The target was an S1 RNA-binding domain-containing protein from Tenacibaculum, possibly a single domain of it. Its site, where the starting nanobody was modelled, consisted of loops and adjoining strands, with exposed aromatic and aliphatic side chains among charged ones.

Target sequence: MTNKRTIANWEKLKLEIQIGDILYGEVFKVEPYGVYVDINKDFYGIVLAPYIGKRNISLDEFPKLGEKLKVMVIHFSEFNGEFTYVSLSMKKDDIH

Starting nanobody: QVQLVESGGGLVQAGGSLRLSCAASGLTSNIVLIGWFRQAPGKEREFVAAITSSGFTVYADSVKGRFTISRDNSKNTQYLQMNSLKPEDTAVYYCAAIRILARGPPSGEYYWGQGTQVTVSS

Predicted structure:
Amino acid sequence: MTNKRTIANWEKLKLEIQIGDILYGEVFKVEPYGVYVDINKDFYGIVLAPYIGKRNISLDEFPKLGEKLKVMVIHFSEFNGEFTYVSLSMKKDDIH
Amino acid sequence: QVQLVESGGGLVQAGGSLRLSCAASGLTSNIVLIGWFRQAPGKEREFVAAITSSGFTVYADSVKGRFTISRDNSKNTQYLQMNSLKPEDTAVYYCAAIRILARGPPSGEYYWGQGTQVTVSS
């Protein structure tokens, strides 16, 4: 099994998808700060809580494990030349 | 080095209030404070409340309307105001931070403080 989450593959990903693209993905981890989304790429995305849509949202109102989401790419998150995640939005205004 | 220090716990009667504080040091741009968790004896640690850098808040259903999370960005400090306390709120309360990186599996590693005991008597 080969680790596909490399710097070279991150740069390739940024050629395959771009900010504003609409993707479909599946929630595989739910955290209080957001949900992790499998976007069928070598890297995962995260919908951070503010991009779920509701103010004062309870954790019970987050997307559930296994839920399929329509999302928009909003940012390629990086720190000191190190990639972190694909930032996604599921806000109605972003996905329409 | 990330360090989180909770304070403000104690013994209080049902219906009372407490204010918890979490002071953080050693945070970096990919390590974020996420809020508060609690753990009662014999139970799993559970989420209580979170606040983002933009001020967006998230609560467990069991505390919504009674607890309020806030922060002071100038001090790297988060607060949890707990009102209308019930005996079932009795637990050790922990503030938490997490490192987020896409390389490898998603991080499940939290940074925790030592915890502060909250005891609500009837």

Every structure and ranking here reflects how a predictive model saw the interface, with nothing measured at the bench. Numbering runs sequentially along each chain, without an antibody scheme. Residues belong to the binder unless assigned to the target, and the baseline is the best design so far.

## Design 1

With p.Ser29Lys + p.Leu33Met, the nanobody far outperformed the starting design in silico. Both CDR1 positions had lacked steady contacts; now Lys29 lay against target Phe79 and Met33 against target Tyr33. Long, flexible side chains may have reached these rings more easily. Val32 also met target Tyr33, and CDR3 gained backbone hydrogen bonds to target Phe83 and Tyr44. The pair became the baseline.

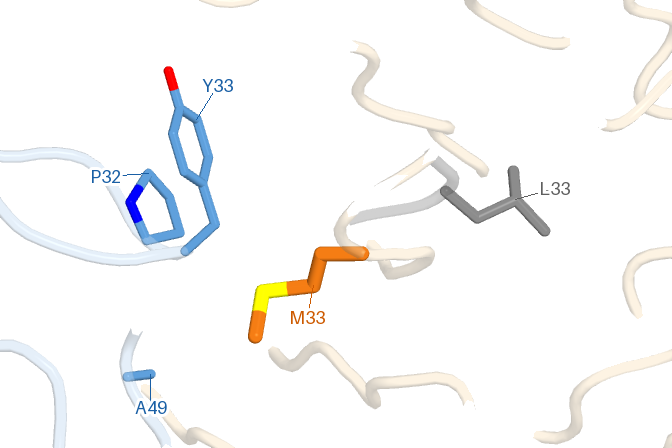
The p.Leu33Met substitution near target Pro32, Tyr33 and Ala49, with the old side chain gray, the new orange and target residues blue. Each close-up shows one of several predicted models, with close polar atoms joined by dashes; only those that persist from model to model count as bonds in the text.

## Design 2

The p.Thr28Asp + p.Phe56Asn design ranked lower. Asp28 lost threonine's marginal contact with target Phe79, an unlikely partner for a carboxylate. In CDR2, Asn56 kept target Pro50 but gave up target Ala49 and Ile57, and new hydrogen bonds from Thr57 evidently did not compensate.

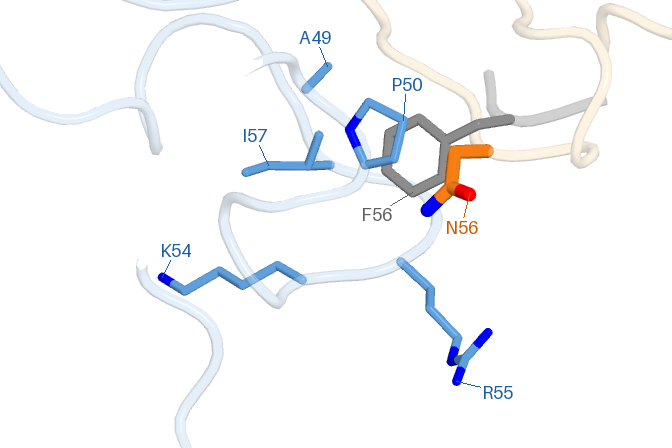
The p.Phe56Asn substitution beside target Ala49, Pro50 and Ile57.

## Design 3

Introducing p.Val32Ile + p.Ser54Gly left the ranking essentially unchanged, and the baseline stayed. Isoleucine met target Tyr33 as valine had, while position 54 had no steady contact either way.

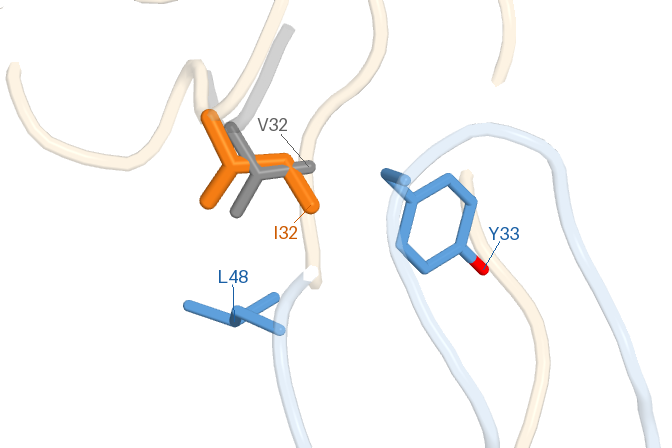
The p.Val32Ile substitution near target Tyr33 and Leu48.

## Design 4

The combination p.Val32Ile + p.Gly104Pro underperformed in silico. The backbone of Gly104, in CDR3, had hydrogen-bonded to target Arg5 and Tyr44; proline merely rested against that arginine, and Arg103 lost its salt bridge to target Glu82. Since Ile32 had seemed harmless, the likelier cause was proline, which restricts the backbone and lacks an amide hydrogen.

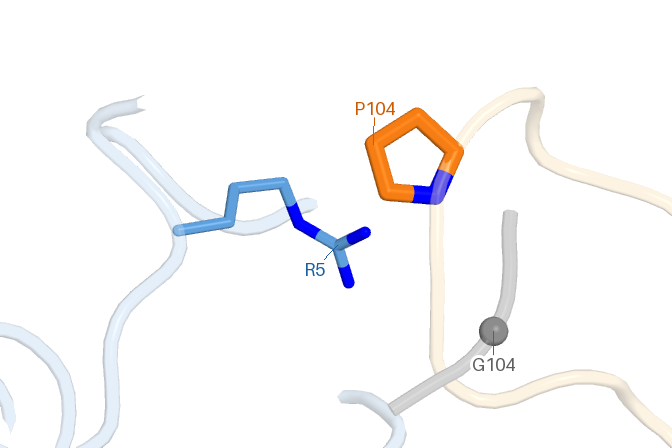
The p.Gly104Pro substitution by target Arg5, with the old binder overlaid on the new pose.

## Design 5

Pairing p.Phe56Leu + p.Ile98Phe ranked far lower. Leu56 no longer reached target Ile57, while Phe98 contacted target Tyr33 as isoleucine had. Arg103 lost its backbone bond to target Phe83, so the bulkier ring may have displaced CDR3.

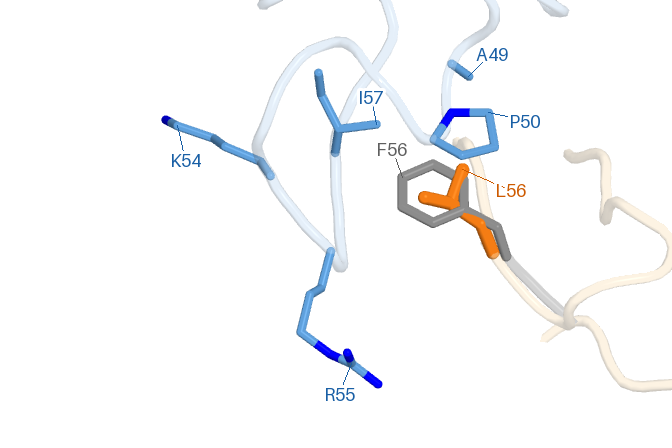
The p.Phe56Leu substitution near target Ala49, Pro50 and Ile57.

## Design 6

The substitutions p.Phe56Tyr + p.Arg103Lys were expected to hurt binding. Tyr56 traded target Ala49 and Ile57 for target Arg55. Lys103 preserved arginine's salt bridge to target Glu82 and backbone bond to target Phe83, so the contacts offered no clear explanation.

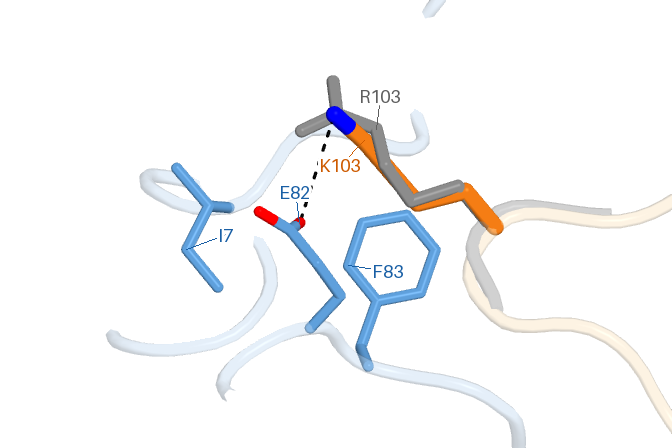
The p.Arg103Lys substitution beside target Glu82 and Phe83.

## Design 7

With p.Ile100Val + p.Arg103Lys, the design ranked lower. Val100 retained target Tyr33 and Tyr85 and added target Ile46, but Lys103 kept only the salt bridge. Gly104 and Pro105 lost their backbone bonds to target Tyr44, suggesting a less well seated loop.

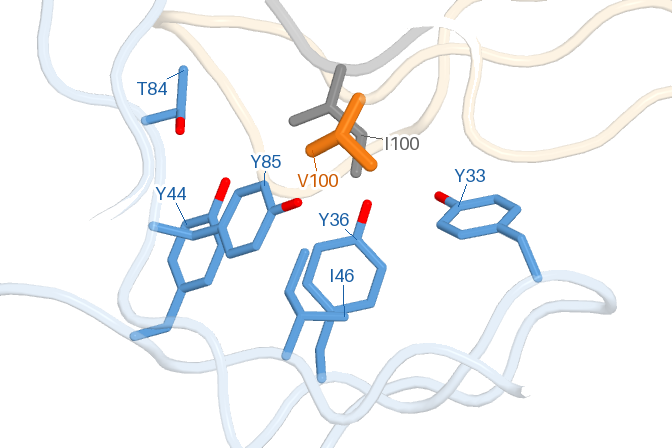
The p.Ile100Val substitution among target Tyr33, Ile46 and Tyr85.

## Design 8

The p.Gly104Asn + p.Tyr110Phe design underperformed by a wide margin in silico. Asn104 touched target Arg5 without glycine's backbone bonds, and the Arg103 salt bridge disappeared. Phe110, lacking a hydroxyl, lost the hydrogen bond to target Glu31. Either substitution could have been responsible.

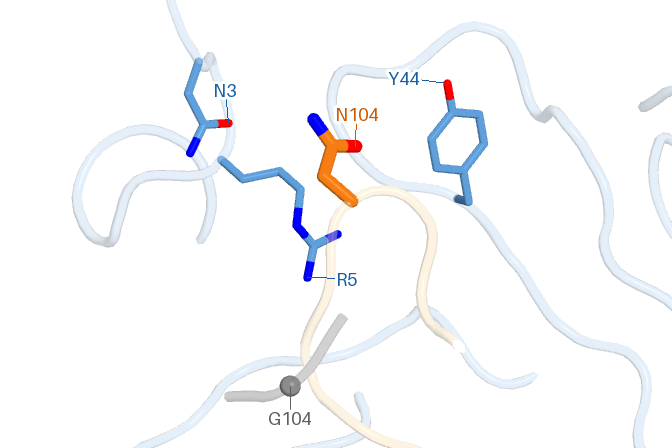
The p.Gly104Asn substitution near target Arg5 and Tyr44, with the old binder overlaid on the new pose.

## Design 9

A large drop in rank followed p.Ile100Tyr + p.Tyr110Ile. The nanobody adopted a different pose, with position 100 leaving target Tyr33 and Tyr85 for target Glu82 and Phe83. Ile110 met target Tyr33 instead of bonding to target Glu31. Tyrosine may have been too large for isoleucine's niche.

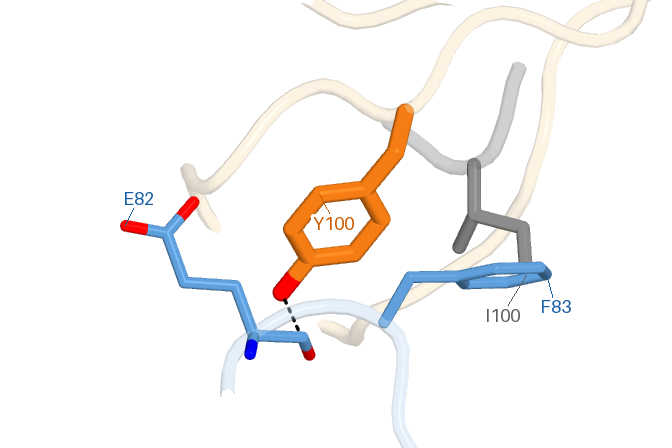
The p.Ile100Tyr substitution by target Glu82 and Phe83, with the old binder overlaid on the new pose.

## Design 10

The pair p.Ile98Leu + p.Arg103Gly ranked level with the baseline and was not adopted. Gly103 surrendered arginine's contacts with target Glu82 and Phe83. Leu98 added target Pro32 to its contact with target Tyr33, and the Leu101 backbone bonded to target Tyr44, perhaps offsetting the loss.

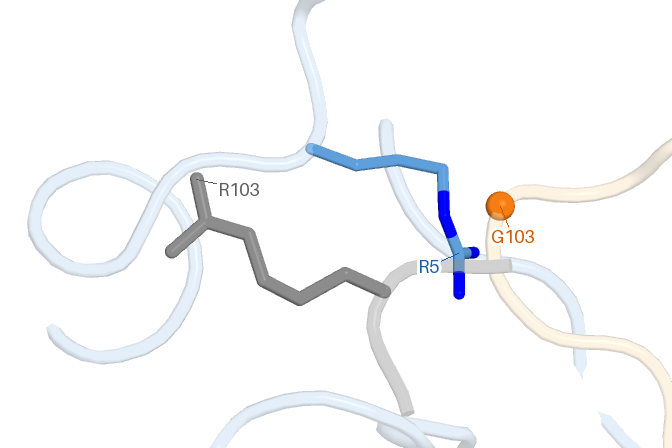
The p.Arg103Gly substitution near target Arg5, with the old binder overlaid on the new pose.

## Design 11

Combining p.Met33Leu + p.Gly104Gln was expected to hurt binding greatly. The restored leucine still touched target Tyr33. Gln104 hydrogen-bonded to target Arg5, but the backbone bonds from positions 104 and 105 to target Tyr44 vanished. The loop possibly needed glycine's conformational freedom, though the reversion may also have mattered.

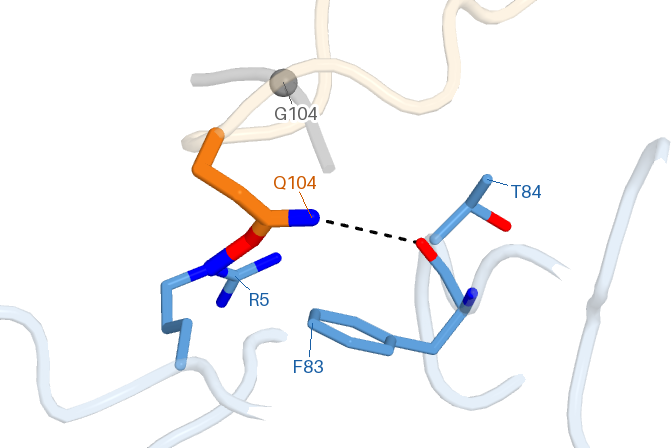
The p.Gly104Gln substitution near target Arg5, Phe83 and Thr84.

## Design 12

The CDR2 pair p.Thr52Phe + p.Tyr59Trp outperformed the baseline in silico. Thr52 had only grazed target Pro50, whereas phenylalanine covered target Tyr33, Ala49 and Pro50. Trp59 lay along target Asn56, Ile57 and Ser58, with backbone bonds to target Ile57 and Leu59. The larger rings plausibly buried enough surface to outweigh the lost salt bridge between Lys64 and target Glu61. Both were carried forward.

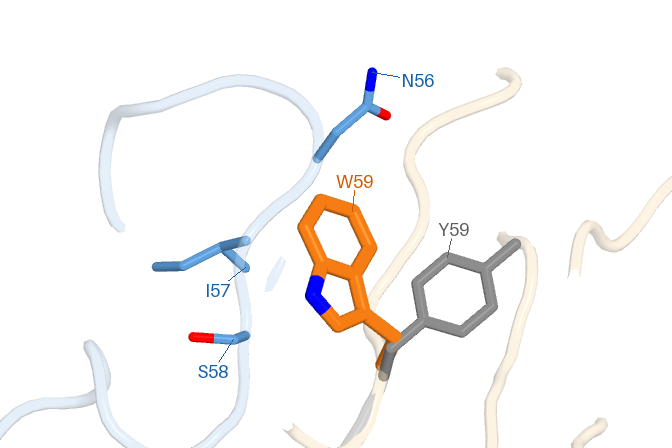
The p.Tyr59Trp substitution along target Asn56, Ile57 and Ser58.

## Design 13

Against this baseline, p.Arg103Ile + p.Gly104Ala ranked lower. Neither new residue held a steady contact, so the links to target Glu82, Phe83 and Arg5 were lost. Small or branched hydrocarbon side chains apparently could not replace this polar network.

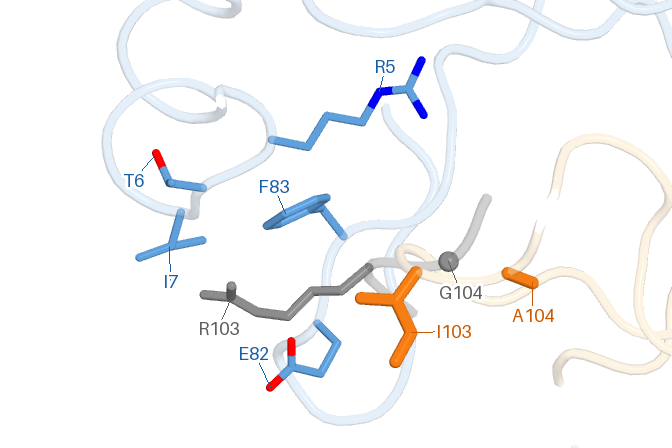
The p.Arg103Ile + p.Gly104Ala substitutions near target Arg5, Glu82 and Phe83.

## Design 14

The p.Thr28Asp + p.Pro105Tyr design underperformed in silico. Asp28 still touched target Phe79, and Tyr105 kept the backbone bond to target Tyr44. Ala102 lost contact with target Glu82, but that hardly explained the result.

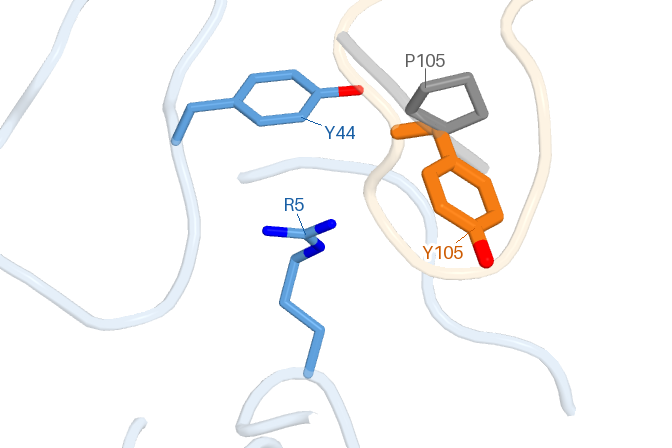
The p.Pro105Tyr substitution near target Arg5 and Tyr44.

## Design 15

With p.Arg103Gly + p.Pro105Tyr, the ranking fell. Backbone bonds to target Phe83 and Tyr44 survived, but the salt bridge to target Glu82 did not. Removing both a side chain and a proline ring may have left the loop too flexible.

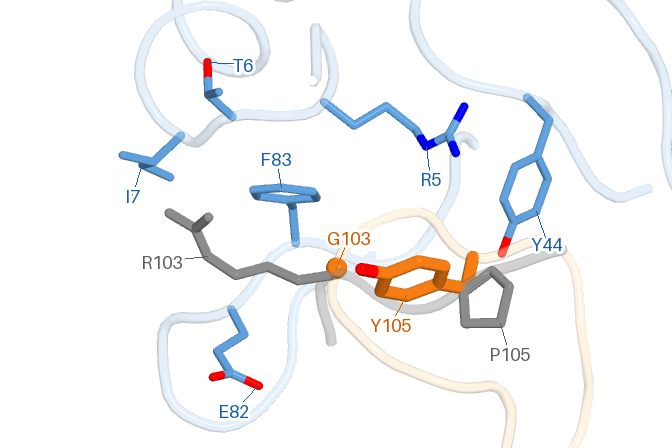
The p.Arg103Gly + p.Pro105Tyr substitutions near target Tyr44, Glu82 and Phe83.

## Design 16

Together, p.Arg103Tyr + p.Gly108Ala were expected to hurt binding. Tyr103 hydrogen-bonded to target Glu82 but lost the charge pairing and the backbone bond to target Phe83. Ala108 exchanged glycine's backbone bonds to target Tyr33 and Tyr36 for simple contact with the former, perhaps because its methyl group prevented a close approach.

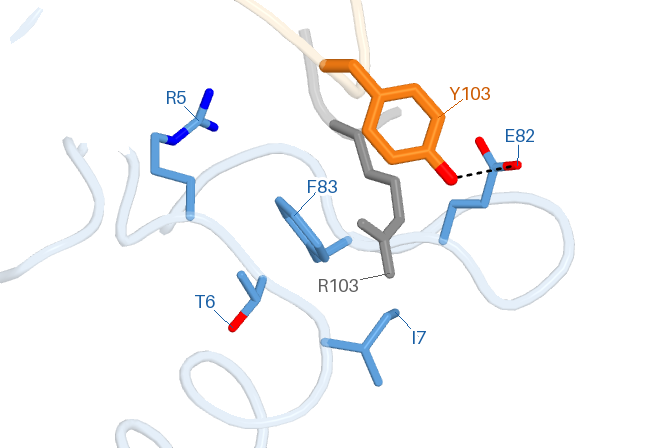
The p.Arg103Tyr substitution beside target Glu82 and Phe83.

## Design 17

The design bearing p.Arg103Thr + p.Pro106Val ranked lower. The short Thr103 made no steady contact. Pro106 had nestled among target Phe28, Tyr36 and Tyr44, and valine missed the last of these. Ser107 and Gly108 lost their backbone bonds to target Tyr36, suggesting that proline had helped shape this turn.

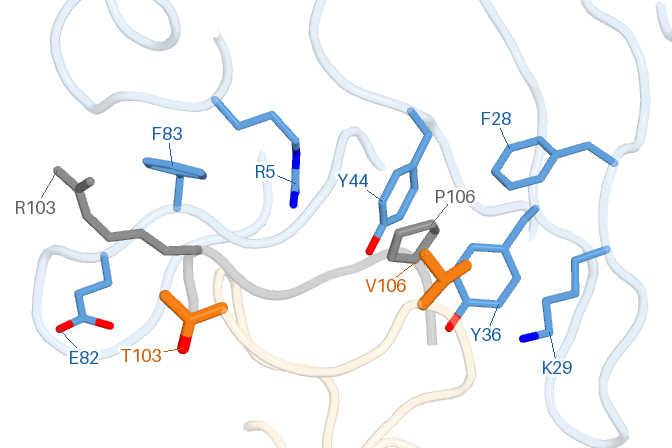
The p.Pro106Val + p.Arg103Thr substitutions with target Phe28, Tyr36, Tyr44, Glu82 and Phe83.

## Design 18

The pair p.Phe56Asn + p.Ala102Pro ranked higher and was adopted. Ala102 had touched only target Glu82; proline also reached target Phe79 and Thr84 and may have stiffened the loop. Asn56 again gave up target Ala49 and Ile57, but now hydrogen-bonded to the backbone of target Arg55, as did the Thr57 backbone. Asn56 had also featured in the lower-ranked design 2, so its value may have depended on context, or proline may have supplied the gain.

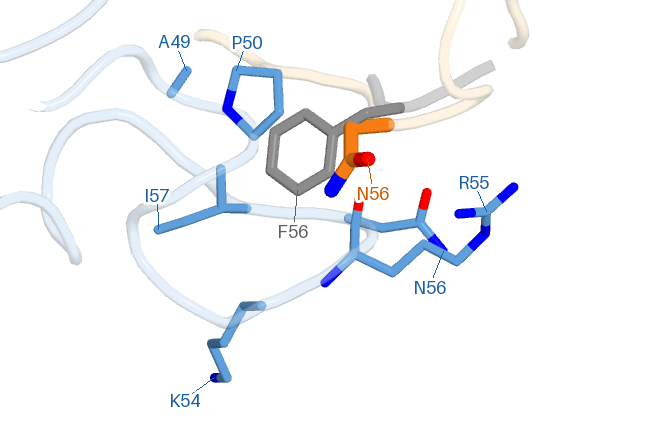
The p.Phe56Asn substitution near target Pro50, Arg55 and Asn56.

## What the predictions favored

Design 18 was the best overall, ranking far above the start with a confidently predicted interface. It carried p.Ser29Lys + p.Leu33Met + p.Thr52Phe + p.Phe56Asn + p.Tyr59Trp + p.Ala102Pro.

Final nanobody: QVQLVESGGGLVQAGGSLRLSCAASGLTKNIVMIGWFRQAPGKEREFVAAIFSSGNTVWADSVKGRFTISRDNSKNTQYLQMNSLKPEDTAVYYCAAIRILPRGPPSGEYYWGQGTQVTVSS

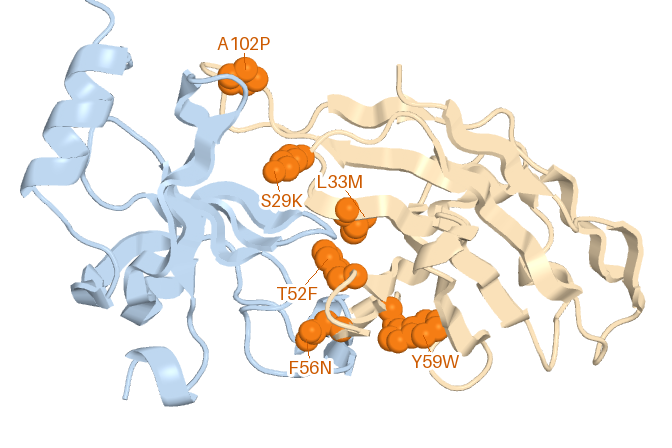
The final complex, with the target pale blue, the binder pale orange and side chains differing from the start as orange spheres.

Because substitutions came in pairs, preferences at single positions remained inferences. The predictions favored aliphatic side chains at binder positions 32, 33, 98 and 100 around target Tyr33. In CDR2 they favored large aromatics at 52 and 59, with the ring at 52 over target Ala49 and Pro50, and backbone pairing along target Arg55 to Leu59. Phe47 and Val58 supplied hydrophobic cover for target Leu59.

In CDR3, the predictions favored prolines at 102, 105 and 106, and glycines at 104 and 108, whose backbones bonded to target Arg5, Tyr33 and Tyr36. Arginine suited position 103 opposite target Glu82, although one design lost it without penalty. The choices to avoid were any side chain at 104, aromatic bulk at 98 or 100, aspartate at 28 and replacement of Tyr110, each seen only in lower-ranked designs.